# Substitutions in a minibinder against 5-demethoxyubiquinone hydroxylase

The starting design was a 63-residue minibinder, two helices joined by a loop, that lay mainly with its first helix against mitochondrial 5-demethoxyubiquinone hydroxylase.

Target sequence: MLAFRPQSAPLRLLTRSVSSKCKIEEIIRVDHAGELGADVIYAGQMAVLGSTSKGPIIKHMWDQEKGHRAKFEELIRKHRVRPTVMTPIWKVAGFALGAGTALLGDKAAMACTVAVETVIVDHYNDQLRELMEDPEANKELLETITRFRDEEQEHHDCGIDHGAEQAPFYKALTEAIKLGCKGAIAISKVI

Starting binder: MSEEEEKEERKSLLRRIFNMFMRVLFDDDYDDDDDYYDYYDYYYYMNLEIGRIMKRIYERAQQ

This is the structural model for those sequences.
């Protein structure tokens, strides 16, 4: 019997260390892209609806996303993570989505918010499950992402409360937006 | 509402959309007088990665 037992402990420590650093950089990169996307979506909505009765609630959500984006830009600098190369494209696409749905009506803008925040909340929950594998090493990210996830859930609920589900073609609209958001996340993980 | 007033509202809306779009593209919401060394490193890395990605895409298209 030729049973080889590789020395796994030192190799596993090296592999785990490299994997943990790559995972942290991927999380910061993709979450920065997501928060930047949300920022510009709300900017697009504000450009169209800012003077309407929906303006104050959209402004409140937009201000929170600016804070989220600023935090991940801080983490980018702290950890020397390069932002996704797709940043200019996400700015254009996010603004077009936010302004475009707002031009369709305030309920379509709220449906856009609901769709985007649904994807973001699910994405953050996936990351939190991964980060809980080493809570002491991941304390800062766990605290940050938990707080941001809860605020994004509030944005989702706000969209529902302000008529998102009454948007024309709500299911088709939200499913298309969710698919686009999931694709953007997948691209931002790699690039 | 007169036709003239509708034209002015559309022009105002388009101006607001354009102004916000240009702000999104060229003005960082975190742009204060604190755009120091990290700011230049950040943009430097972005430009390098864009160049690497474009080159990789070009090379794959030649396959």
């Amino acid at each position: 019997m030729l049973a080889f037992r590789p020395q796994s402990a030192p190799l596993r420590l090296l592999t785990r260390s490299v994997s943990s650093k790559c995972k942290i950089e991927e999380i910061i990169r993709v979450d920065h892209a997501g928060e930047l996307g949300a920022d510009v979506i709300y900017a697009g909505q504000m450009a169209v609806l800012g003077s309407t009765s929906k303006g104050p609630i959209i402004k409140h959500m937009w201000d929170q996303e600016k804070g989220h984006r600023a935090k991940f830009e801080e983490l980018i600098r702290k950890h020397r993570v390069r932002p996704t190369v797709m940043t200019p494209i996400w700015k254009v696409a996010g603004f077009a989505l936010g302004a475009g749905t707002a031009l369709l009506g305030d309920k379509a803008a709220m449906a856009c918010t609901v769709a985007v925040e649904t994807v973001i909340v699910d994405h953050y929950n996936d990351q939190l499950r991964e980060l809980m594998e080493d809570p002491e090493a991941n304390k800062e990210l766990l605290e940050t992402i938990t707080r941001f996830r809860d605020e994004e859930q509030e944005h989702h609920d706000c969209g529902i409360d302000h008529g998102a589900e009454q948007a024309p073609f709500y299911k088709a609209l939200t499913e298309a937006i969710k698919l686009g958001c999931k694709g953007a996340i997948a691209i931002s993980k790699v690039i | 509402m007169s036709e003239e007033e509708e034209k002015e509202e559309r022009k105002s809306l388009l101006r607001r959309i354009f102004n916000m779009f240009m702000r999104v593209l060229f003005d960082d919401d975190y742009d204060d007088d604190d755009d120091y060394y990290d700011y230049y490193d950040y943009y430097y890395y972005m430009n390098l990665e864009i160049g690497r990605i474009m080159k990789r895409i070009y090379e794959r298209a030649q396959q």

On that helix, Leu13, Ile17, Met20, Phe21 and Val24 covered a largely hydrophobic target surface that included Val40, Val48, Val92, Phe95 and Leu103. From the second helix, Tyr42 rested on target Pro83 and Tyr45 hydrogen-bonded to target Arg80. In the binder's loop, Asp28 lay near the similarly charged target Glu73.

All structures and outcomes here came from computation, not from measurement. Each step modified the baseline, the best design up to that point.

## Step 1: p.Asp27Tyr + p.Tyr45Phe

With p.Asp27Tyr + p.Tyr45Phe, predicted binding was about the same. Removing the hydroxyl at binder position 45 cost the hydrogen bond to target Arg80, and the pose moved, while position 27 had no stable partner before or after. That bond therefore seemed dispensable. Neither substitution was kept.

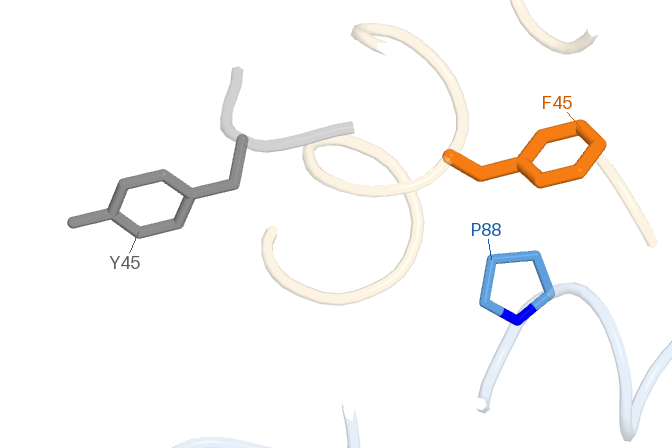
The site of p.Tyr45Phe near target Pro88, with the old binder overlaid on the new pose, the old side chain gray, the new one orange and target residues blue. The close-ups each come from a single predicted structure, whose polar contacts are dashed; some don't hold up in repeat predictions, and the text doesn't count them.

## Step 2: p.Asp27Tyr + p.Asp35Tyr

The pair p.Asp27Tyr + p.Asp35Tyr scored level with the starting design, which remained the baseline. Although the binder settled differently, neither loop position engaged the target consistently, whether acidic or aromatic.

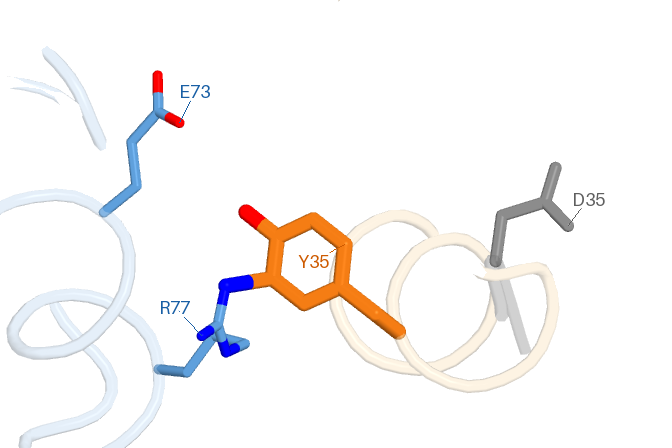
The site of p.Asp35Tyr near target Glu73 and Arg77, with the old binder overlaid on the new pose.

## Step 3: p.Tyr43Glu + p.Met54Ala + p.Gln62Met

The design carrying p.Tyr43Glu + p.Met54Ala + p.Gln62Met was predicted to bind far better and became the baseline. Binder Glu43 lay against target Thr87, whereas the tyrosine had lacked a stable partner; positions 54 and 62 stayed out of contact. The binder also repositioned, bringing its Tyr42 onto target Pro88 and its Ile50 onto target Val92. Better hydrophobic seating of the second helix may explain the gain, but no single substitution could be credited.

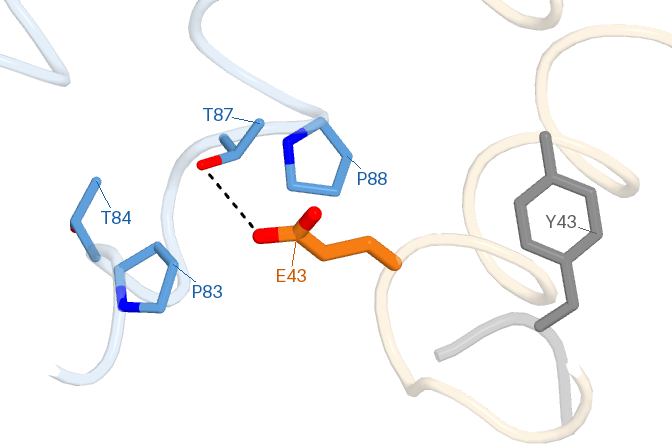
The site of p.Tyr43Glu near target Thr87 and Pro88, with the old binder overlaid on the new pose.

## Step 4: p.Leu13Ile + p.Val24Phe + p.Leu25Met

Together, p.Leu13Ile + p.Val24Phe + p.Leu25Met were far inferior by the score and were discarded. Binder position 13 lost target Val48. Phe24 reached target Leu36, Asp39 and Ala43, but gave up valine's contact with target Phe95 and its backbone hydrogen bond to target Lys91. Binder Met25 leaned on that lysine, while Asp28 lost the salt bridge it had formed there in the baseline. The bulky ring may have disturbed this polar arrangement.

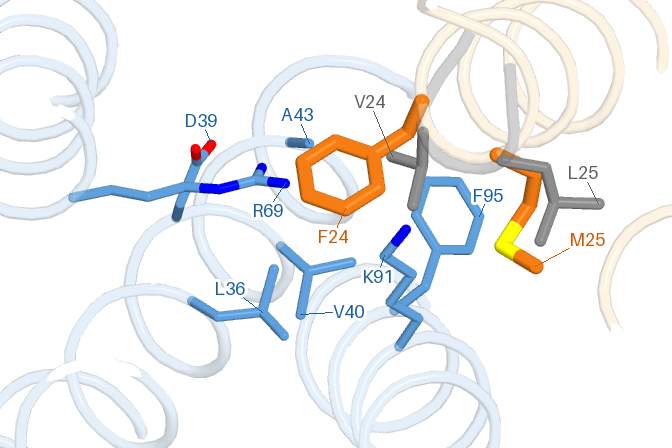
The substitutions p.Val24Phe + p.Leu25Met among target Leu36, Val40, Lys91 and Phe95.

## Step 5: p.Asp41Glu + p.Glu43Asp + p.Glu49Ile

Introducing p.Asp41Glu + p.Glu43Asp + p.Glu49Ile made little difference to the score, so the baseline stood. The binder's shorter Asp43 touched target Pro88 instead of Thr87, apparently an even trade. Binder positions 41 and 49 remained outside the interface.

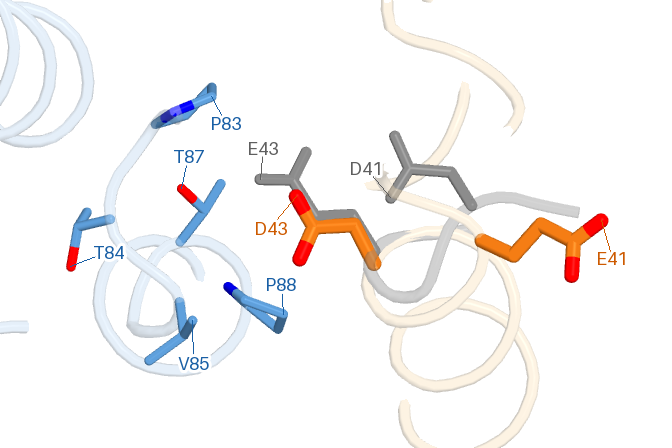
The substitutions p.Asp41Glu + p.Glu43Asp beside target Pro83, Thr87 and Pro88.

## Step 6: p.Leu25Tyr + p.Glu43Tyr

After p.Leu25Tyr + p.Glu43Tyr, the design was predicted to bind worse and was dropped. Both tyrosines met target Pro88; Tyr25 also made a backbone hydrogen bond to target Lys91, and Tyr43 bonded to the backbone of target Thr84. However, binder Val24 lost target Val40 and Lys91 while picking up Ala43. The new contacts perhaps came at the expense of a more useful fit nearby.

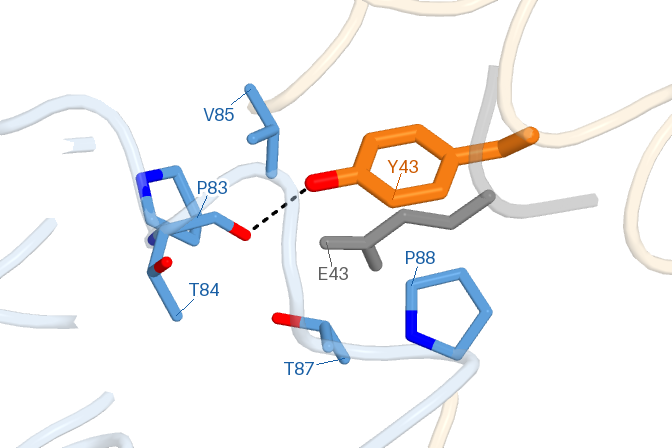
The substitution p.Glu43Tyr with target Thr84, Thr87 and Pro88.

## Step 7: p.Ile17Met + p.Phe21Leu + p.Asp28Leu

Predicted binding with p.Ile17Met + p.Phe21Leu + p.Asp28Leu was far worse, and the baseline was retained. Binder Leu28, being nonpolar, could not replace aspartate's salt bridges to target Arg69 and Lys91, although binder Asp27 took them up in an altered pose. Binder positions 17 and 24 lost target Phe95, position 21 lost target Val92, and Tyr42 left target Val85. Both polar and hydrophobic changes could have contributed.

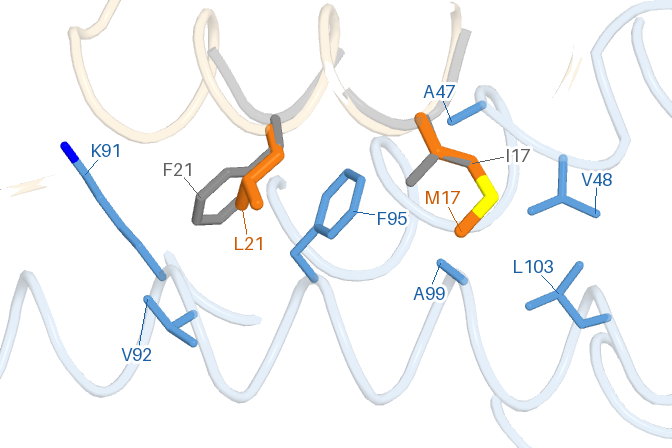
The substitutions p.Ile17Met + p.Phe21Leu with target Val48, Val92, Phe95 and Leu103.

## Step 8: p.Asp32Glu + p.Glu43Gln + p.Asn47Asp

The combination p.Asp32Glu + p.Glu43Gln + p.Asn47Asp roughly tied with the baseline and was not adopted. Binder Gln43 still touched target Thr87, so that contact needed no charge, and position 32 stayed unengaged. Binder Asp47 gained a salt bridge to target Lys91 as Val24 lost its backbone bond to that lysine, changes that may have cancelled.

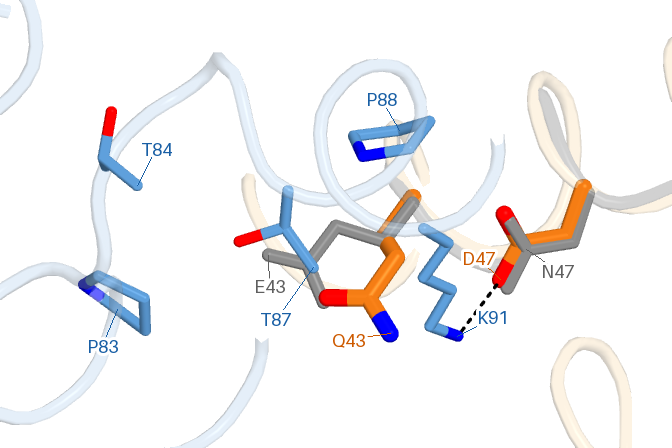
The substitutions p.Glu43Gln + p.Asn47Asp near target Thr87, Pro88 and Lys91.

## Step 9: p.Ile17Met + p.Asp35Tyr

The pair p.Ile17Met + p.Asp35Tyr was superior by the score, and both entered the baseline. Binder Met17 kept target Val48 and Leu103, though it and binder Val24 lost target Phe95. The binder's Tyr35 now lay against target Arg80, and its Tyr39 against target Arg82. Aromatic rings can pack along arginine side chains, a plausible source of the gain. In step 2, on the earlier baseline, Tyr35 had found no such partner.

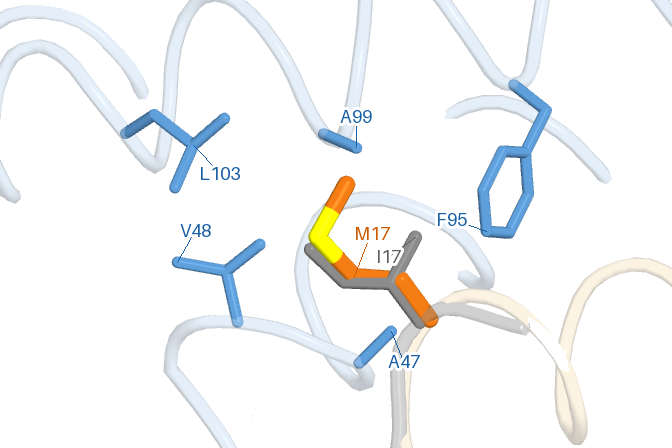
The substitution p.Ile17Met among target Val48, Phe95 and Leu103.

## Step 10: p.Met17Ile + p.Phe18Tyr

Applying p.Met17Ile + p.Phe18Tyr left predicted binding essentially unchanged, and the baseline held. Binder Ile17 and Val24 regained target Phe95, while position 18 made no lasting contact. Either hydrophobic residue thus seemed acceptable at 17, pointing to Tyr35 as the likelier contributor in step 9.

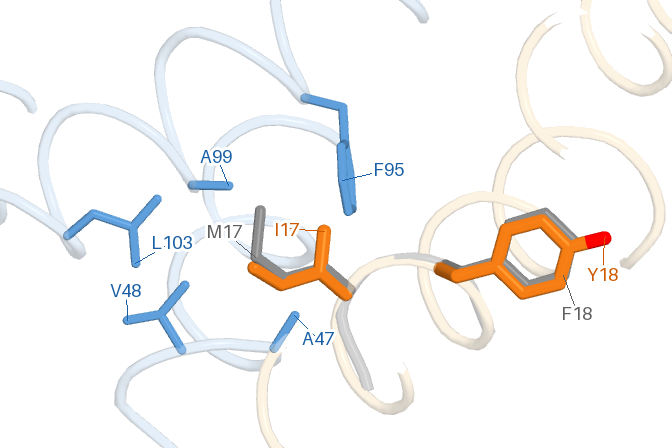
The substitutions p.Met17Ile + p.Phe18Tyr with target Val48, Phe95 and Leu103.

## Step 11: p.Tyr35Trp + p.Tyr36Trp + p.Glu43Lys

The variant with p.Tyr35Trp + p.Tyr36Trp + p.Glu43Lys scored about the same and was set aside. The tryptophans preserved the tyrosines' contacts along target Arg80 to Arg82, and Trp36 added a hydrogen bond to the backbone of target Arg80. Binder Lys43 lost the salt bridge that glutamate had made to target Lys91, suggesting that an acid was not essential there.

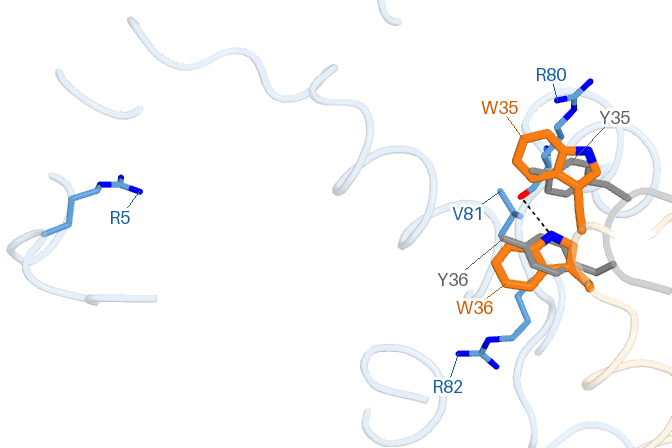
The substitutions p.Tyr35Trp + p.Tyr36Trp beside target Arg80, Val81 and Arg82.

## Step 12: p.Leu25Arg + p.Asp28Met + p.Asn47Ile

With p.Leu25Arg + p.Asp28Met + p.Asn47Ile, the design was predicted to bind far worse and was rejected. Binder position 28 lost its salt bridges to target Arg69 and Lys91, and Met28 and Ile47 only grazed the target. Binder Arg25 made a backbone hydrogen bond to target Lys91, but Val24 lost both that lysine and target Val40. As in step 7, a nonpolar residue at 28 was a likely liability.

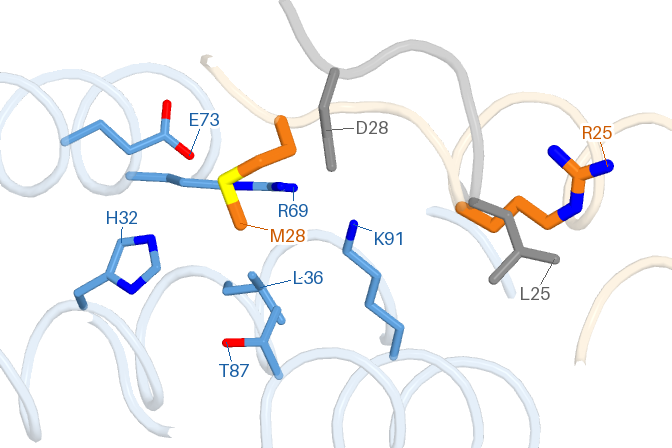
The substitutions p.Leu25Arg + p.Asp28Met near target Arg69, Glu73 and Lys91.

## Step 13: p.Lys11Arg + p.Tyr37Gly

Under p.Lys11Arg + p.Tyr37Gly, the score hardly moved and the baseline stayed. Neither binder position held a persistent contact before or after, which may be why even removing a whole ring was tolerated.

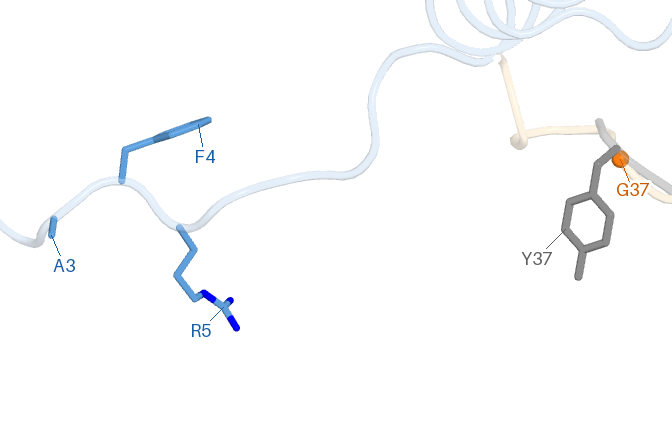
The substitution p.Tyr37Gly with target Ala3, Phe4 and Arg5.

## Step 14: p.Arg23Lys + p.Asp34Leu

The design bearing p.Arg23Lys + p.Asp34Leu was predicted to bind about as well, and was not carried forward. Glancing contacts with target Trp62 and Arg77 disappeared, while binder Asp31 formed a salt bridge to that arginine, possibly standing in for the lost Asp34.

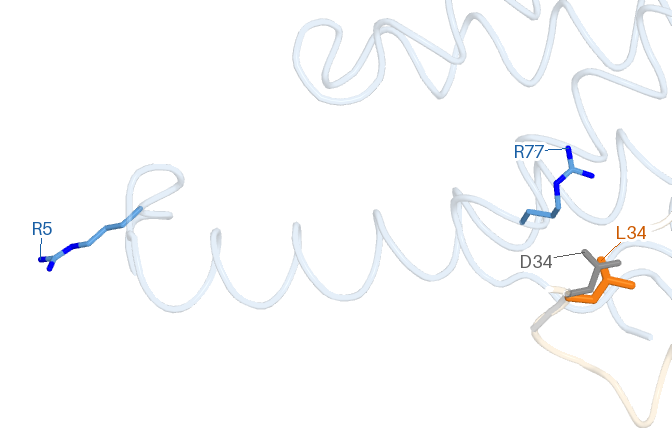
The substitution p.Asp34Leu near target Arg5 and Arg77.

## Step 15: p.Leu25Arg + p.Asp28Asn

Combining p.Leu25Arg + p.Asp28Asn gave a score comparable to the baseline, which remained in place. Binder Asn28 replaced the salt bridges to target Arg69 and Lys91 with hydrogen bonds, and neighbouring Asp27 formed salt bridges to both. Binder Arg25 made the same backbone bond as in step 12, so that earlier loss more likely involved Met28, Ile47 or both than arginine alone.

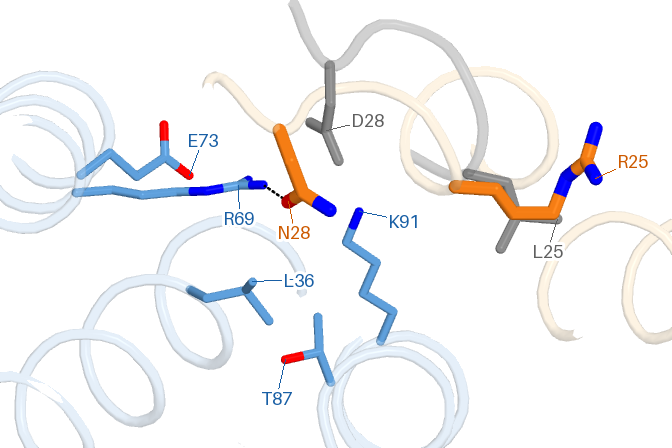
The substitutions p.Leu25Arg + p.Asp28Asn beside target Arg69 and Lys91.

## The final design

The best design came from step 9 and carried p.Ile17Met + p.Asp35Tyr + p.Tyr43Glu + p.Met54Ala + p.Gln62Met. It was predicted to bind far better than the start, with a confidently modelled interface.

Final binder: MSEEEEKEERKSLLRRMFNMFMRVLFDDDYDDDDYYYDYYDYEYYMNLEIGRIAKRIYERAMQ

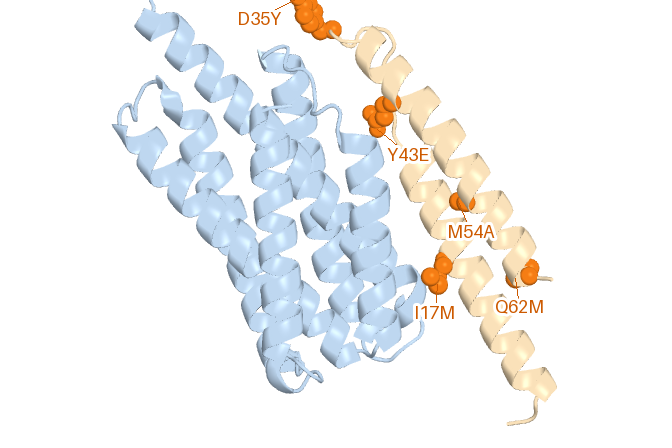
The final complex, with the target pale blue, the binder pale orange and side chains that differ from the start as orange spheres.

## What the predictions favored

The favored designs placed a hydrophobic helix face, binder Leu13, Met or Ile17, Met20, Phe21 and Val24, over the target surface around Val40, Val48 and Phe95. On the second helix, Tyr39, Tyr42, Met46 and Ile50 followed the target from Arg82 to Val92. Between the helices, the predictions favored tyrosine or tryptophan at binder positions 35 and 36, against target Arg80 to Arg82. They also favored a polar partner for target Arg69 and Lys91 at binder position 28: aspartate, or asparagine with Asp27 alongside.

Binder position 43 accepted glutamate, aspartate, glutamine or lysine, whereas tyrosine accompanied poorer scores. Other changes to avoid were a nonpolar residue at 28, a bulky ring at 24 or 25, and a smaller side chain at 21, although each was tested only alongside other substitutions.